Binder edits against UPF0102 protein EV666_103256 from Hyphomicrobiales

Target sequence: MHGRQRPEHNRHLASGARGNRAETMAAWLLRLKGYRILARRFRAGAGEIDLIAARGDVIAFVEVKARRRRDDAAIAITADKQRRIASAARIWLARHPACADRILRLDAVFIGELSWGGLRDASAWPQHLSDIAPLAL

Starting binder sequence: MSSEEALLAALREALARGDSSAAEQAEKLEKAVAALEEEDEDEEEEKEGARDFMKFMQDFLQASPEDKRKFLESLSQ

Computed backbone of the complex, before any changes:
Amino acid sequence: MHGRQRPEHNRHLASGARGNRAETMAAWLLRLKGYRILARRFRAGAGEIDLIAARGDVIAFVEVKARRRRDDAAIAITADKQRRIASAARIWLARHPACADRILRLDAVFIGELSWGGLRDASAWPQHLSDIAPLAL
Amino acid sequence: MSSEEALLAALREALARGDSSAAEQAEKLEKAVAALEEEDEDEEEEKEGARDFMKFMQDFLQASPEDKRKFLESLSQ
Repeated sequence: MHGRQRPEHNRHLASGARGNRAETMAAWLLRLKGYRILARRFRAGAGEIDLIAARGDVIAFVEVKARRRRDDAAIAITADKQRRIASAARIWLARHPACADRILRLDAVFIGELSWGGLRDASAWPQHLSDIAPLAL
Repeated sequence: MSSEEALLAALREALARGDSSAAEQAEKLEKAVAALEEEDEDEEEEKEGARDFMKFMQDFLQASPEDKRKFLESLSQ
């Protein structure tokens, strides 16, 4: 009589679910590299930062991109996006004065769209690129 | 030790292992993920992301020594 229900909720979450999953994968990648995640989806002012992470003397403000190919995203952070990230970063730093003397970076993490058989295709690997653009504070 | 710390430790051990049993390491990782899911009632999307990364690490455990070296080299940057 009745098949299993498909919640309408799942259809509306498909694109958001991909973004959240990519962010979580990026966080695990960074933790494997020795970073500690200080914040996720930090919103302040007119900006948003996907991840804030720390390792040693560095604080990285991280943009997560779900891309098929690395070259599509190599210079993808627009000047407008950079300004929005910097705006949120200033507010975050004002709230964390103990971090005032750290080395501040704007980083990106690219998360491939392909399945985990993608080890044969290095362009699909999760990849962290550090210091990809100036951070105008 | 929290469930997230246990999962991270298991992933780091799997990444550092040479040619030990990949099935045993995969089983430890699956147990760590299951423990995380039971302790936390976090969003399903966060759990899905952890499972996605876990599957990637399981494929890494089965990769050739050359592919492992290439991936590990990519992490050092």

The structures here are computed, not measured, and every effect on binding is a prediction drawn from them.

1. The first mutant combined A50I, D59A and S74T. Binder Ala50 had grazed target Thr24 and Trp28, Asp59 had packed on target Trp116 and hydrogen-bonded to the Gly117 backbone, and Ser74 had no lasting contact. Computed binding went up, and this became the working design. Ile50 packed on target Trp28, Ala59 rested on Leu119, and Thr74 brushed Lys33. More nonpolar surface against nonpolar partners may have helped, though no single edit could be credited.

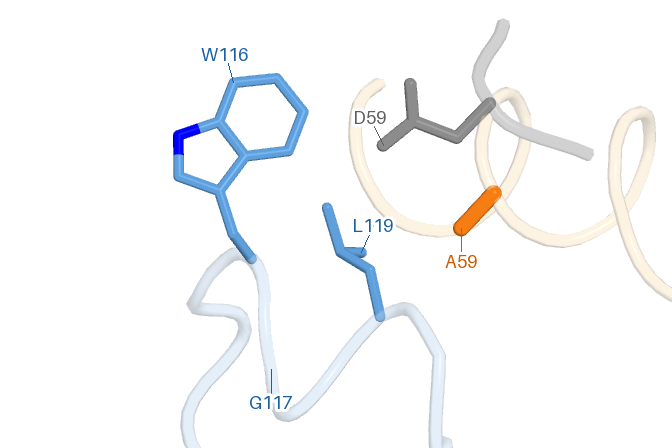
D59A is shown near target Trp116, Gly117 and Leu119, with the old side chain gray, the new one orange and target residues blue. Only one of the repeated predictions is pictured each time, with dashes for its possible hydrogen bonds; the text counts only contacts that most of the models share.

2. G49D and F71W came next. Binder Gly49 had lightly touched target Arg21, Thr24 and Met25, while Phe71 had packed on target Leu29 and Trp125. The predicted effect was negative. Asp49 packed on target Arg21 and hydrogen-bonded to Thr24, and Trp71 added a hydrogen bond to the target's Pro126 backbone. However, binder Glu48 and Phe53 lost their packing on target Arg21 and Leu29, respectively, so the larger side chains may have crowded their neighbors.

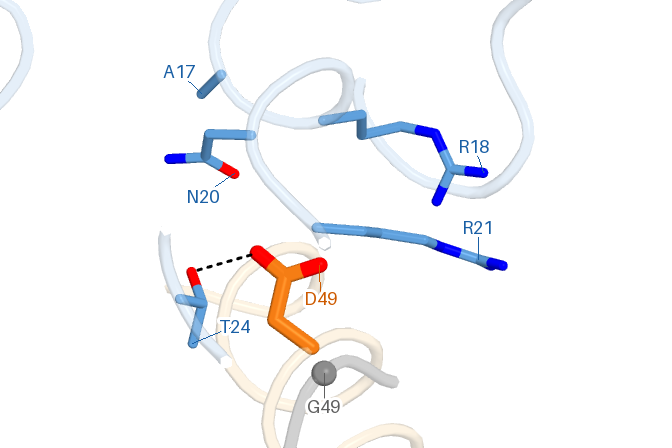
G49D is shown with target Asn20, Arg21 and Thr24.

3. K55M was paired with D67K. Binder Lys55 had only skimmed target Leu119, and Asp67 had rested on target Ala122. The pair was predicted to stabilize the complex greatly, and both edits entered the working design. Met55 packed on target Trp116 and Leu119, while Lys67 lay against Asp121, Ala122 and Trp125. Methionine suits an oily patch, and replacing an acid with lysine plausibly eased repulsion near target Asp121.

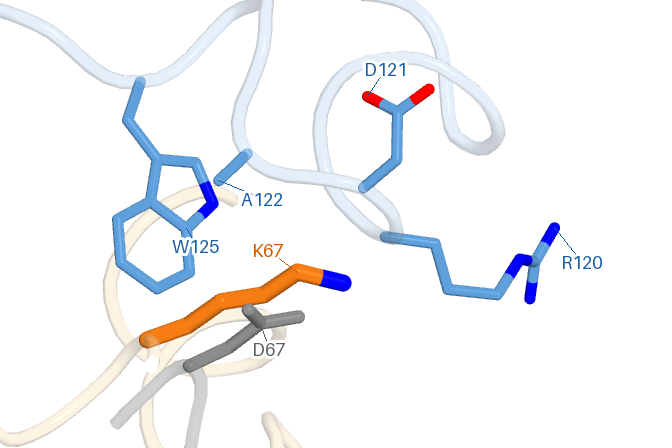
D67K is shown with target Arg120, Asp121, Ala122 and Trp125.

4. This mutant carried R12K, Q58S and K67N. Binder Arg12 had hydrogen-bonded to the backbone of target Arg31 and Leu32 and packed on Lys33 and Gly34. Binder Gln58 had grazed target Trp116, and Lys67 had contacted target Asp121, Ala122 and Trp125. Computed binding went down sharply. Lys12 made only glancing contact, Ser58 made nothing steady, and Asn67 no longer reached target Asp121. Either the lost backbone bonds or the lost positive charge beside that acid could have contributed.

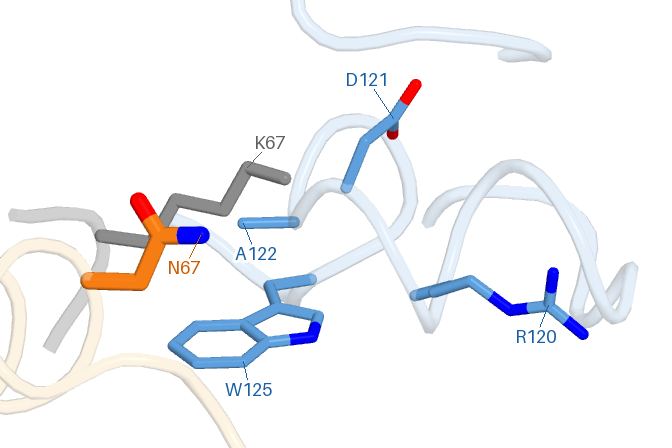
K67N is shown with target Arg120, Asp121, Ala122 and Trp125.

5. E4D was tried with R12K. Binder Glu4 had packed on target Trp28 and formed a salt bridge with Arg31, and binder Arg12 had held the nearby target backbone. The predicted effect was strongly negative. Asp4 still touched target Trp28 but lost the bridge, and Lys12 packed on target Leu32 without the backbone bonds. Both edits preserved charge, which suggests that geometry mattered: aspartate is shorter than glutamate, and lysine lacks arginine's broad array of hydrogen-bond donors.

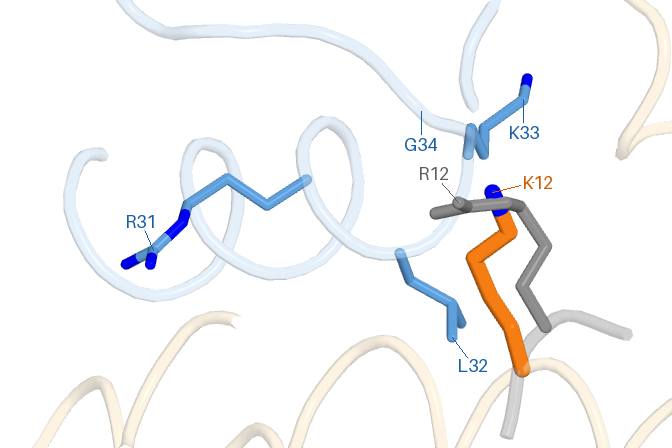
R12K is shown with target Arg31, Leu32, Lys33 and Gly34.

6. E46S was made alone, at a binder glutamate that had packed on target Thr24 and formed a salt bridge with Arg40. It was predicted to destabilize the complex severely. Ser46 hardly reached target Asn20 and Thr24, and the bridge was gone. Serine was probably too small to replace either the packing or the polar contact.

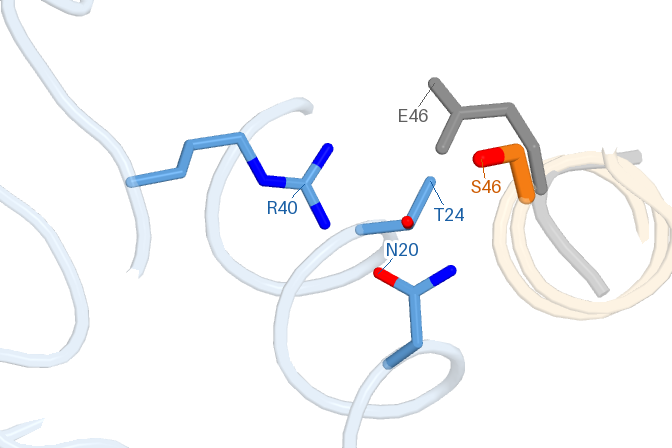
E46S is shown with target Asn20, Thr24 and Arg40.

7. Here R12K accompanied E45Y. Binder Arg12 had bonded to the backbone of target Arg31 and Leu32, and Glu45 had packed on target Asn20. Computed binding fell steeply. Lys12 had no stable contact, and Tyr45 lay on target Ala17. R12K had now appeared in three much weaker predictions, each lacking its backbone bonds. That made it a likely cause, although it was never tested alone.

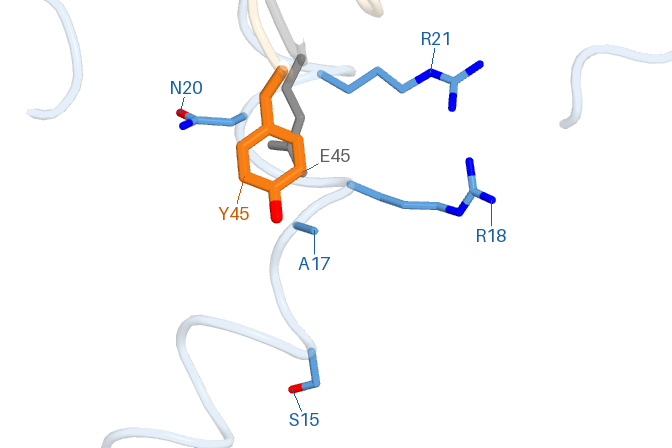
E45Y is shown with target Ala17, Asn20 and Arg21.

8. The edits were E4F, Q58F and S76Q. Binder Glu4 had engaged target Trp28 and Arg31, Gln58 had brushed target Trp116, and the backbone of Ser76 had hydrogen-bonded to target Arg55. A large negative effect was predicted. Phe4 packed on target Trp28 but could not form a salt bridge, and neither Phe58 nor Gln76 settled on the target. The added aromatic surface apparently did not make up for the missing polar contacts.

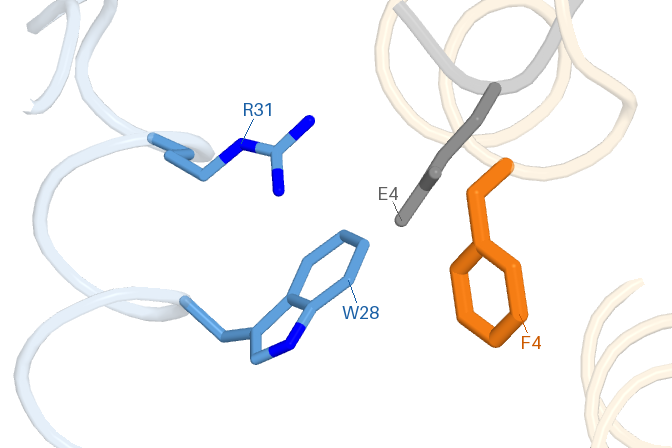
E4F is shown with target Trp28 and Arg31.

9. L15I was combined with E46T. Binder Leu15 had packed on target Leu32, and Glu46 had contacted target Thr24 and Arg40. Computed binding stayed about level, and the working design was retained. Ile15 still packed on target Leu32, while Thr46 gave up the salt bridge and hydrogen-bonded to target Asn20. The bridge therefore seemed not to be indispensable. Threonine's new bond may have compensated where serine had not, or Ile15 may have offset a loss.

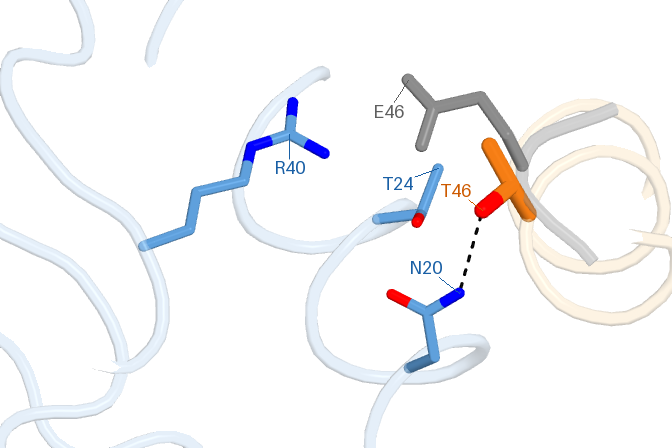
E46T is shown with target Asn20, Thr24 and Arg40.

10. L15V shortened the binder side chain that had packed on target Leu32. The predicted effect was positive, and the edit joined the working design. Val15 kept that contact, while binder Leu7 and Leu11 gained packing on target Trp28, and Leu8 and Leu11 left target Leu32. The smaller residue may have let the first helix sit more comfortably. Similar shifts had occurred in mutants with weaker predictions, however, so the contacts did not fully explain the gain.

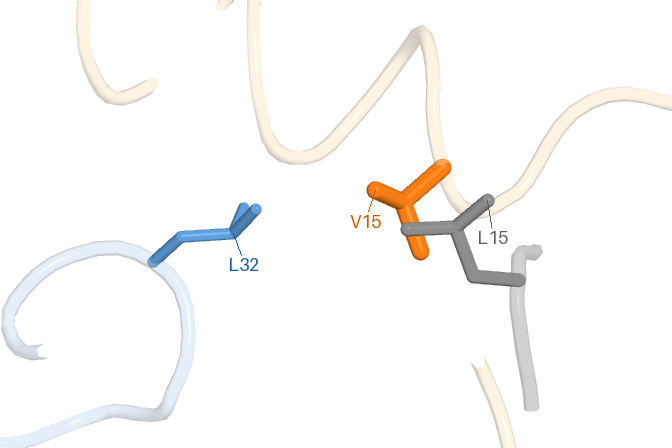
L15V is shown with target Leu32.

11. The single edit E4S replaced the binder glutamate that had lain on target Trp28 and paired with Arg31. Computed binding dropped a long way. Ser4 hydrogen-bonded to target Arg31 but provided neither the salt bridge nor the packing. With no other edit involved, this was the clearest sign that the position needed both length and negative charge, consistent with the aspartate and phenylalanine mutants.

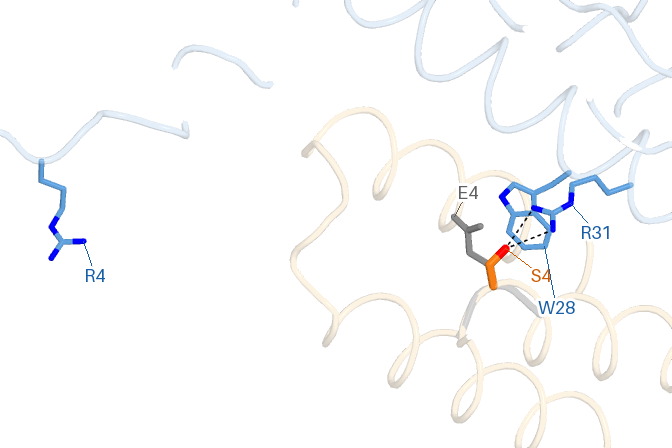
E4S is shown with target Arg4, Trp28 and Arg31.

12. This mutant joined E45D and F56Y. Binder Glu45 now rested on target Ala17, and Phe56 on target Trp125 and Pro126. The edits were predicted to destabilize the complex. Asp45 touched target Ala17 and Asn20, and Tyr56 extended its contacts to target Met25, Leu114 and Leu119. Meanwhile, binder Ala63, Lys67 and Phe71 each lost some packing. Placing a hydroxyl in nonpolar surroundings may have been costly, but the effect could not be separated from that of E45D.

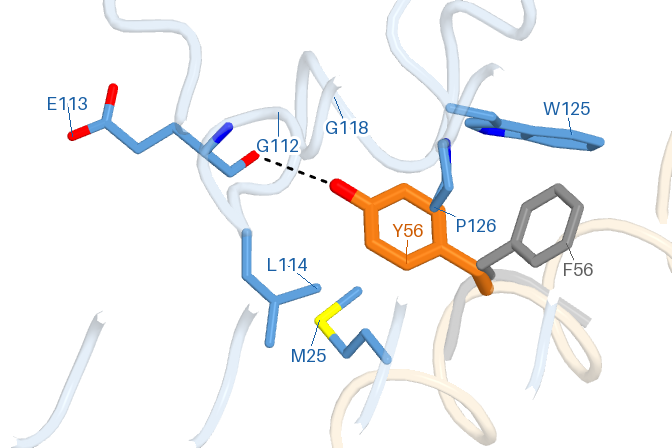
F56Y is shown with target Met25, Leu114, Trp125 and Pro126.

13. T74S restored the starting residue at a binder position whose backbone had hydrogen-bonded to target Lys33. The predicted effect was neutral, and Thr74 remained in the working design. Ser74 kept the same bond. Because the contact ran through the main chain, threonine's extra methyl group probably mattered little.

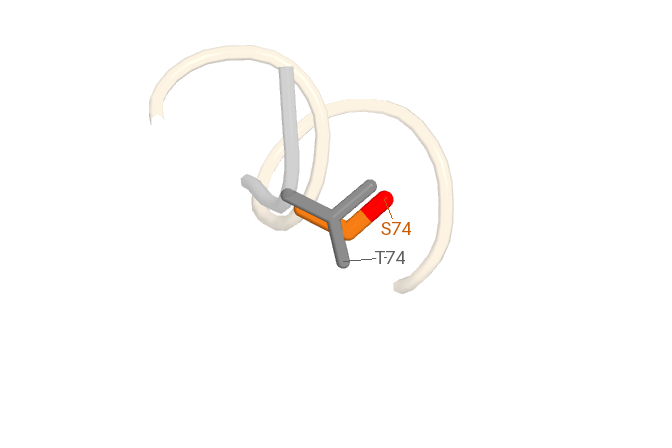
T74S is shown with no target residue near enough to be drawn.

14. E45Q, M55V and L75F were made together. Binder Glu45 had touched target Ala17, Met55 had packed on target Leu114 and Leu119, and the Leu75 backbone had bonded to target Arg55. Computed binding went down substantially. Gln45 added contact with target Asn20, while Val55 lost target Leu119. Phe75 kept the backbone bond and packed on target Leu32 and Lys33, but binder Phe71 lost its contact with that leucine. The new ring may have displaced it, though any of the edits could have contributed.

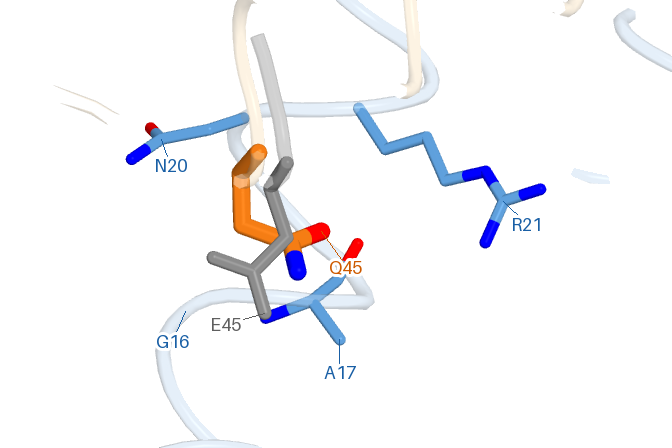
E45Q is shown with target Ala17, Asn20 and Arg21.

15. L75Y alone replaced the binder leucine whose backbone had bonded to target Arg55. The complex was predicted to be much less stable. Tyr75 found no steady partner, and binder Val15 and Phe71 both came off target Leu32. Phe71 had also lost that contact with phenylalanine at position 75, which suggests that an aromatic ring here disturbed the packing around target Leu32.

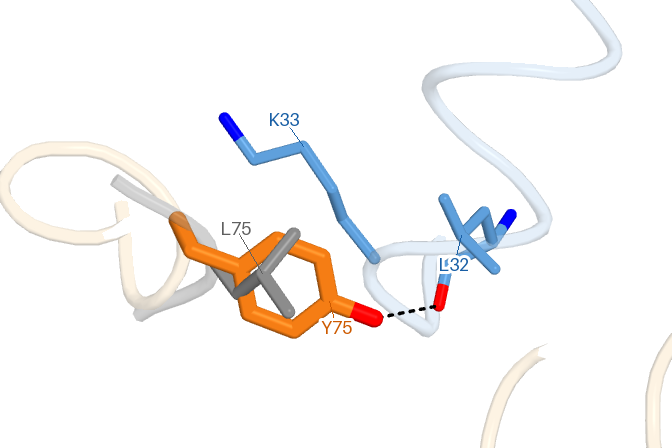
L75Y is shown with target Leu32 and Lys33.

16. This mutant carried D42E, M55K and T74S. Binder Asp42 sat in a loop without regular target contact, Met55 had packed on target Leu114 and Leu119, and the Thr74 backbone had bonded to target Lys33. Computed binding was essentially unchanged, so the working design stood. Glu42 stayed clear of the target, Lys55 only grazed the target leucines, and Ser74 kept its bond. Tolerance of lysine at 55 hinted that D67K had supplied more of the third mutant's gain, although neither edit was isolated.

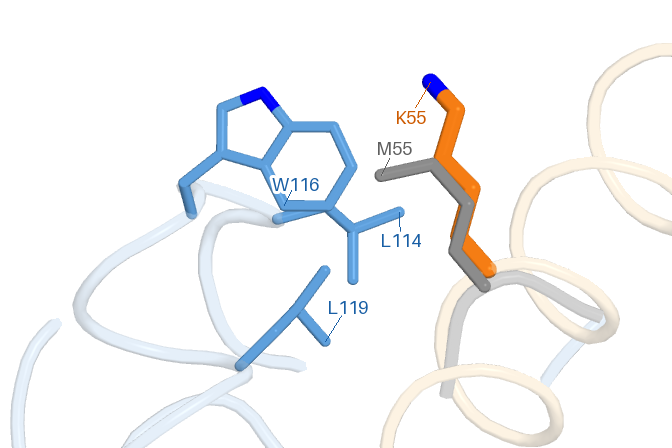
M55K is shown with target Leu114, Trp116 and Leu119.

17. E48Q removed the charge from a binder glutamate that had both packed on target Arg21 and formed a salt bridge with it. The predicted effect was negligible, and the edit was not kept. Gln48 preserved the packing without the bridge. This charge pair apparently added little, perhaps because binder Asp52 offered another negative charge nearby.

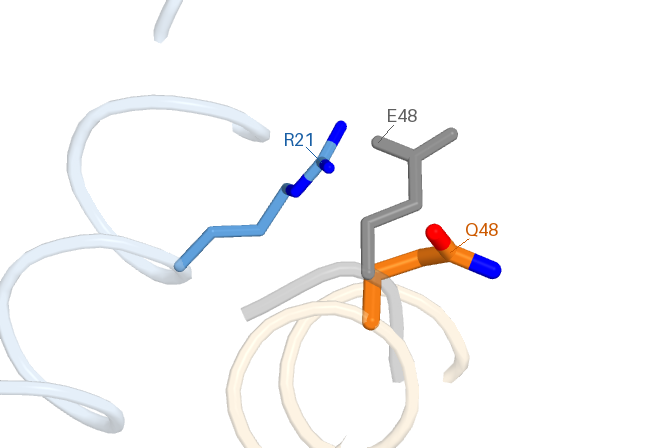
E48Q is shown with target Arg21.

18. E4Y was paired with E45S. Binder Glu4 had held target Trp28 and Arg31, and Glu45 had touched target Ala17. The mutant was predicted to destabilize the complex heavily. Tyr4 made no consistent contact, Ser45 lay on target Asn20, and binder Leu7 and Leu11 lost their packing on target Trp28. Given the E4S result, losing Glu4 was the likelier cause, though E45S may have added to it.

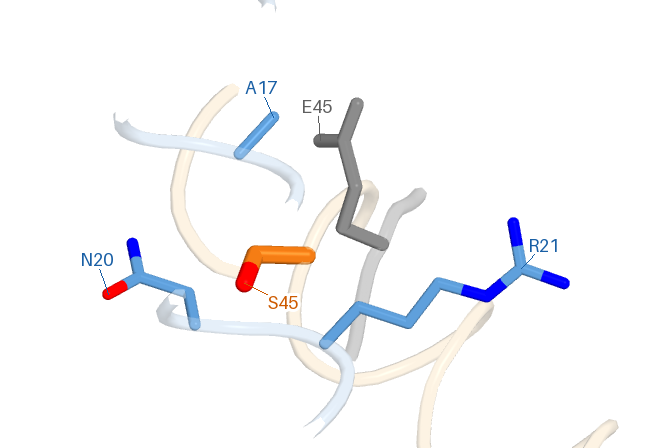
E45S is shown with target Ala17, Asn20 and Arg21.

The best design overall was the tenth mutant, which carried L15V, A50I, K55M, D59A, D67K and S74T. Its predicted binding was far better than that of the starting binder, and its interface was modeled with confidence.

Final binder sequence: MSSEEALLAALREAVARGDSSAAEQAEKLEKAVAALEEEDEDEEEEKEGIRDFMMFMQAFLQASPEKKRKFLETLSQ

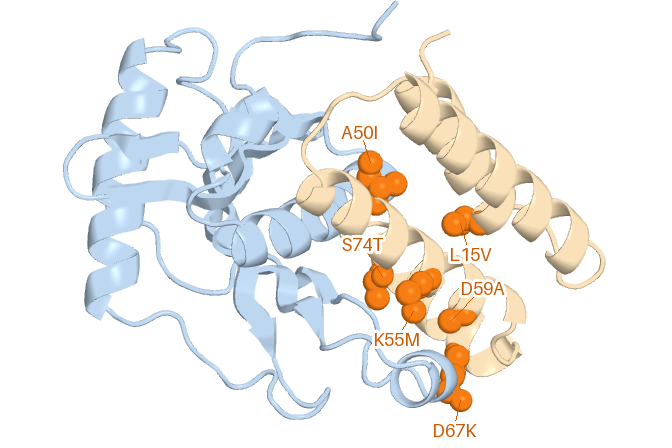
The whole final complex is shown with the target pale blue, the binder pale orange and the side chains that differ from the start as orange spheres.

The predictions favored a nonpolar core with well-placed polar contacts around it. Target Met25, Trp28, Leu29 and Leu32 were covered by binder Leu7, Leu8, Leu11, Val15, Phe53 and Phe71, with valine preferred to leucine at 15. Target Leu114, Leu119, Trp125 and Pro126 formed another nonpolar patch, met by binder Met55, Phe56, Ala59, Phe60 and Ala63. Several of these binder residues were never edited, so their importance was inferred from contacts alone.

Among the binder's polar positions, the predictions most clearly favored glutamate at 4, which could lie on target Trp28 while pairing with Arg31. They also favored glutamate over serine at 46, near target Thr24 and Arg40, although threonine was tolerated alongside L15I. Combined edits pointed to arginine at 12 for bonding to the target backbone, and to lysine at 67 beside target Asp121. Binder positions 48 and 74 accepted conservative edits, as did 42 in combination.

The predictions argued against replacing binder Glu4, against lysine at 12 and against aromatic rings at 75. Less certainly, they disfavored larger residues at 49, 56 and 71, where new contacts came with the loss of neighboring ones.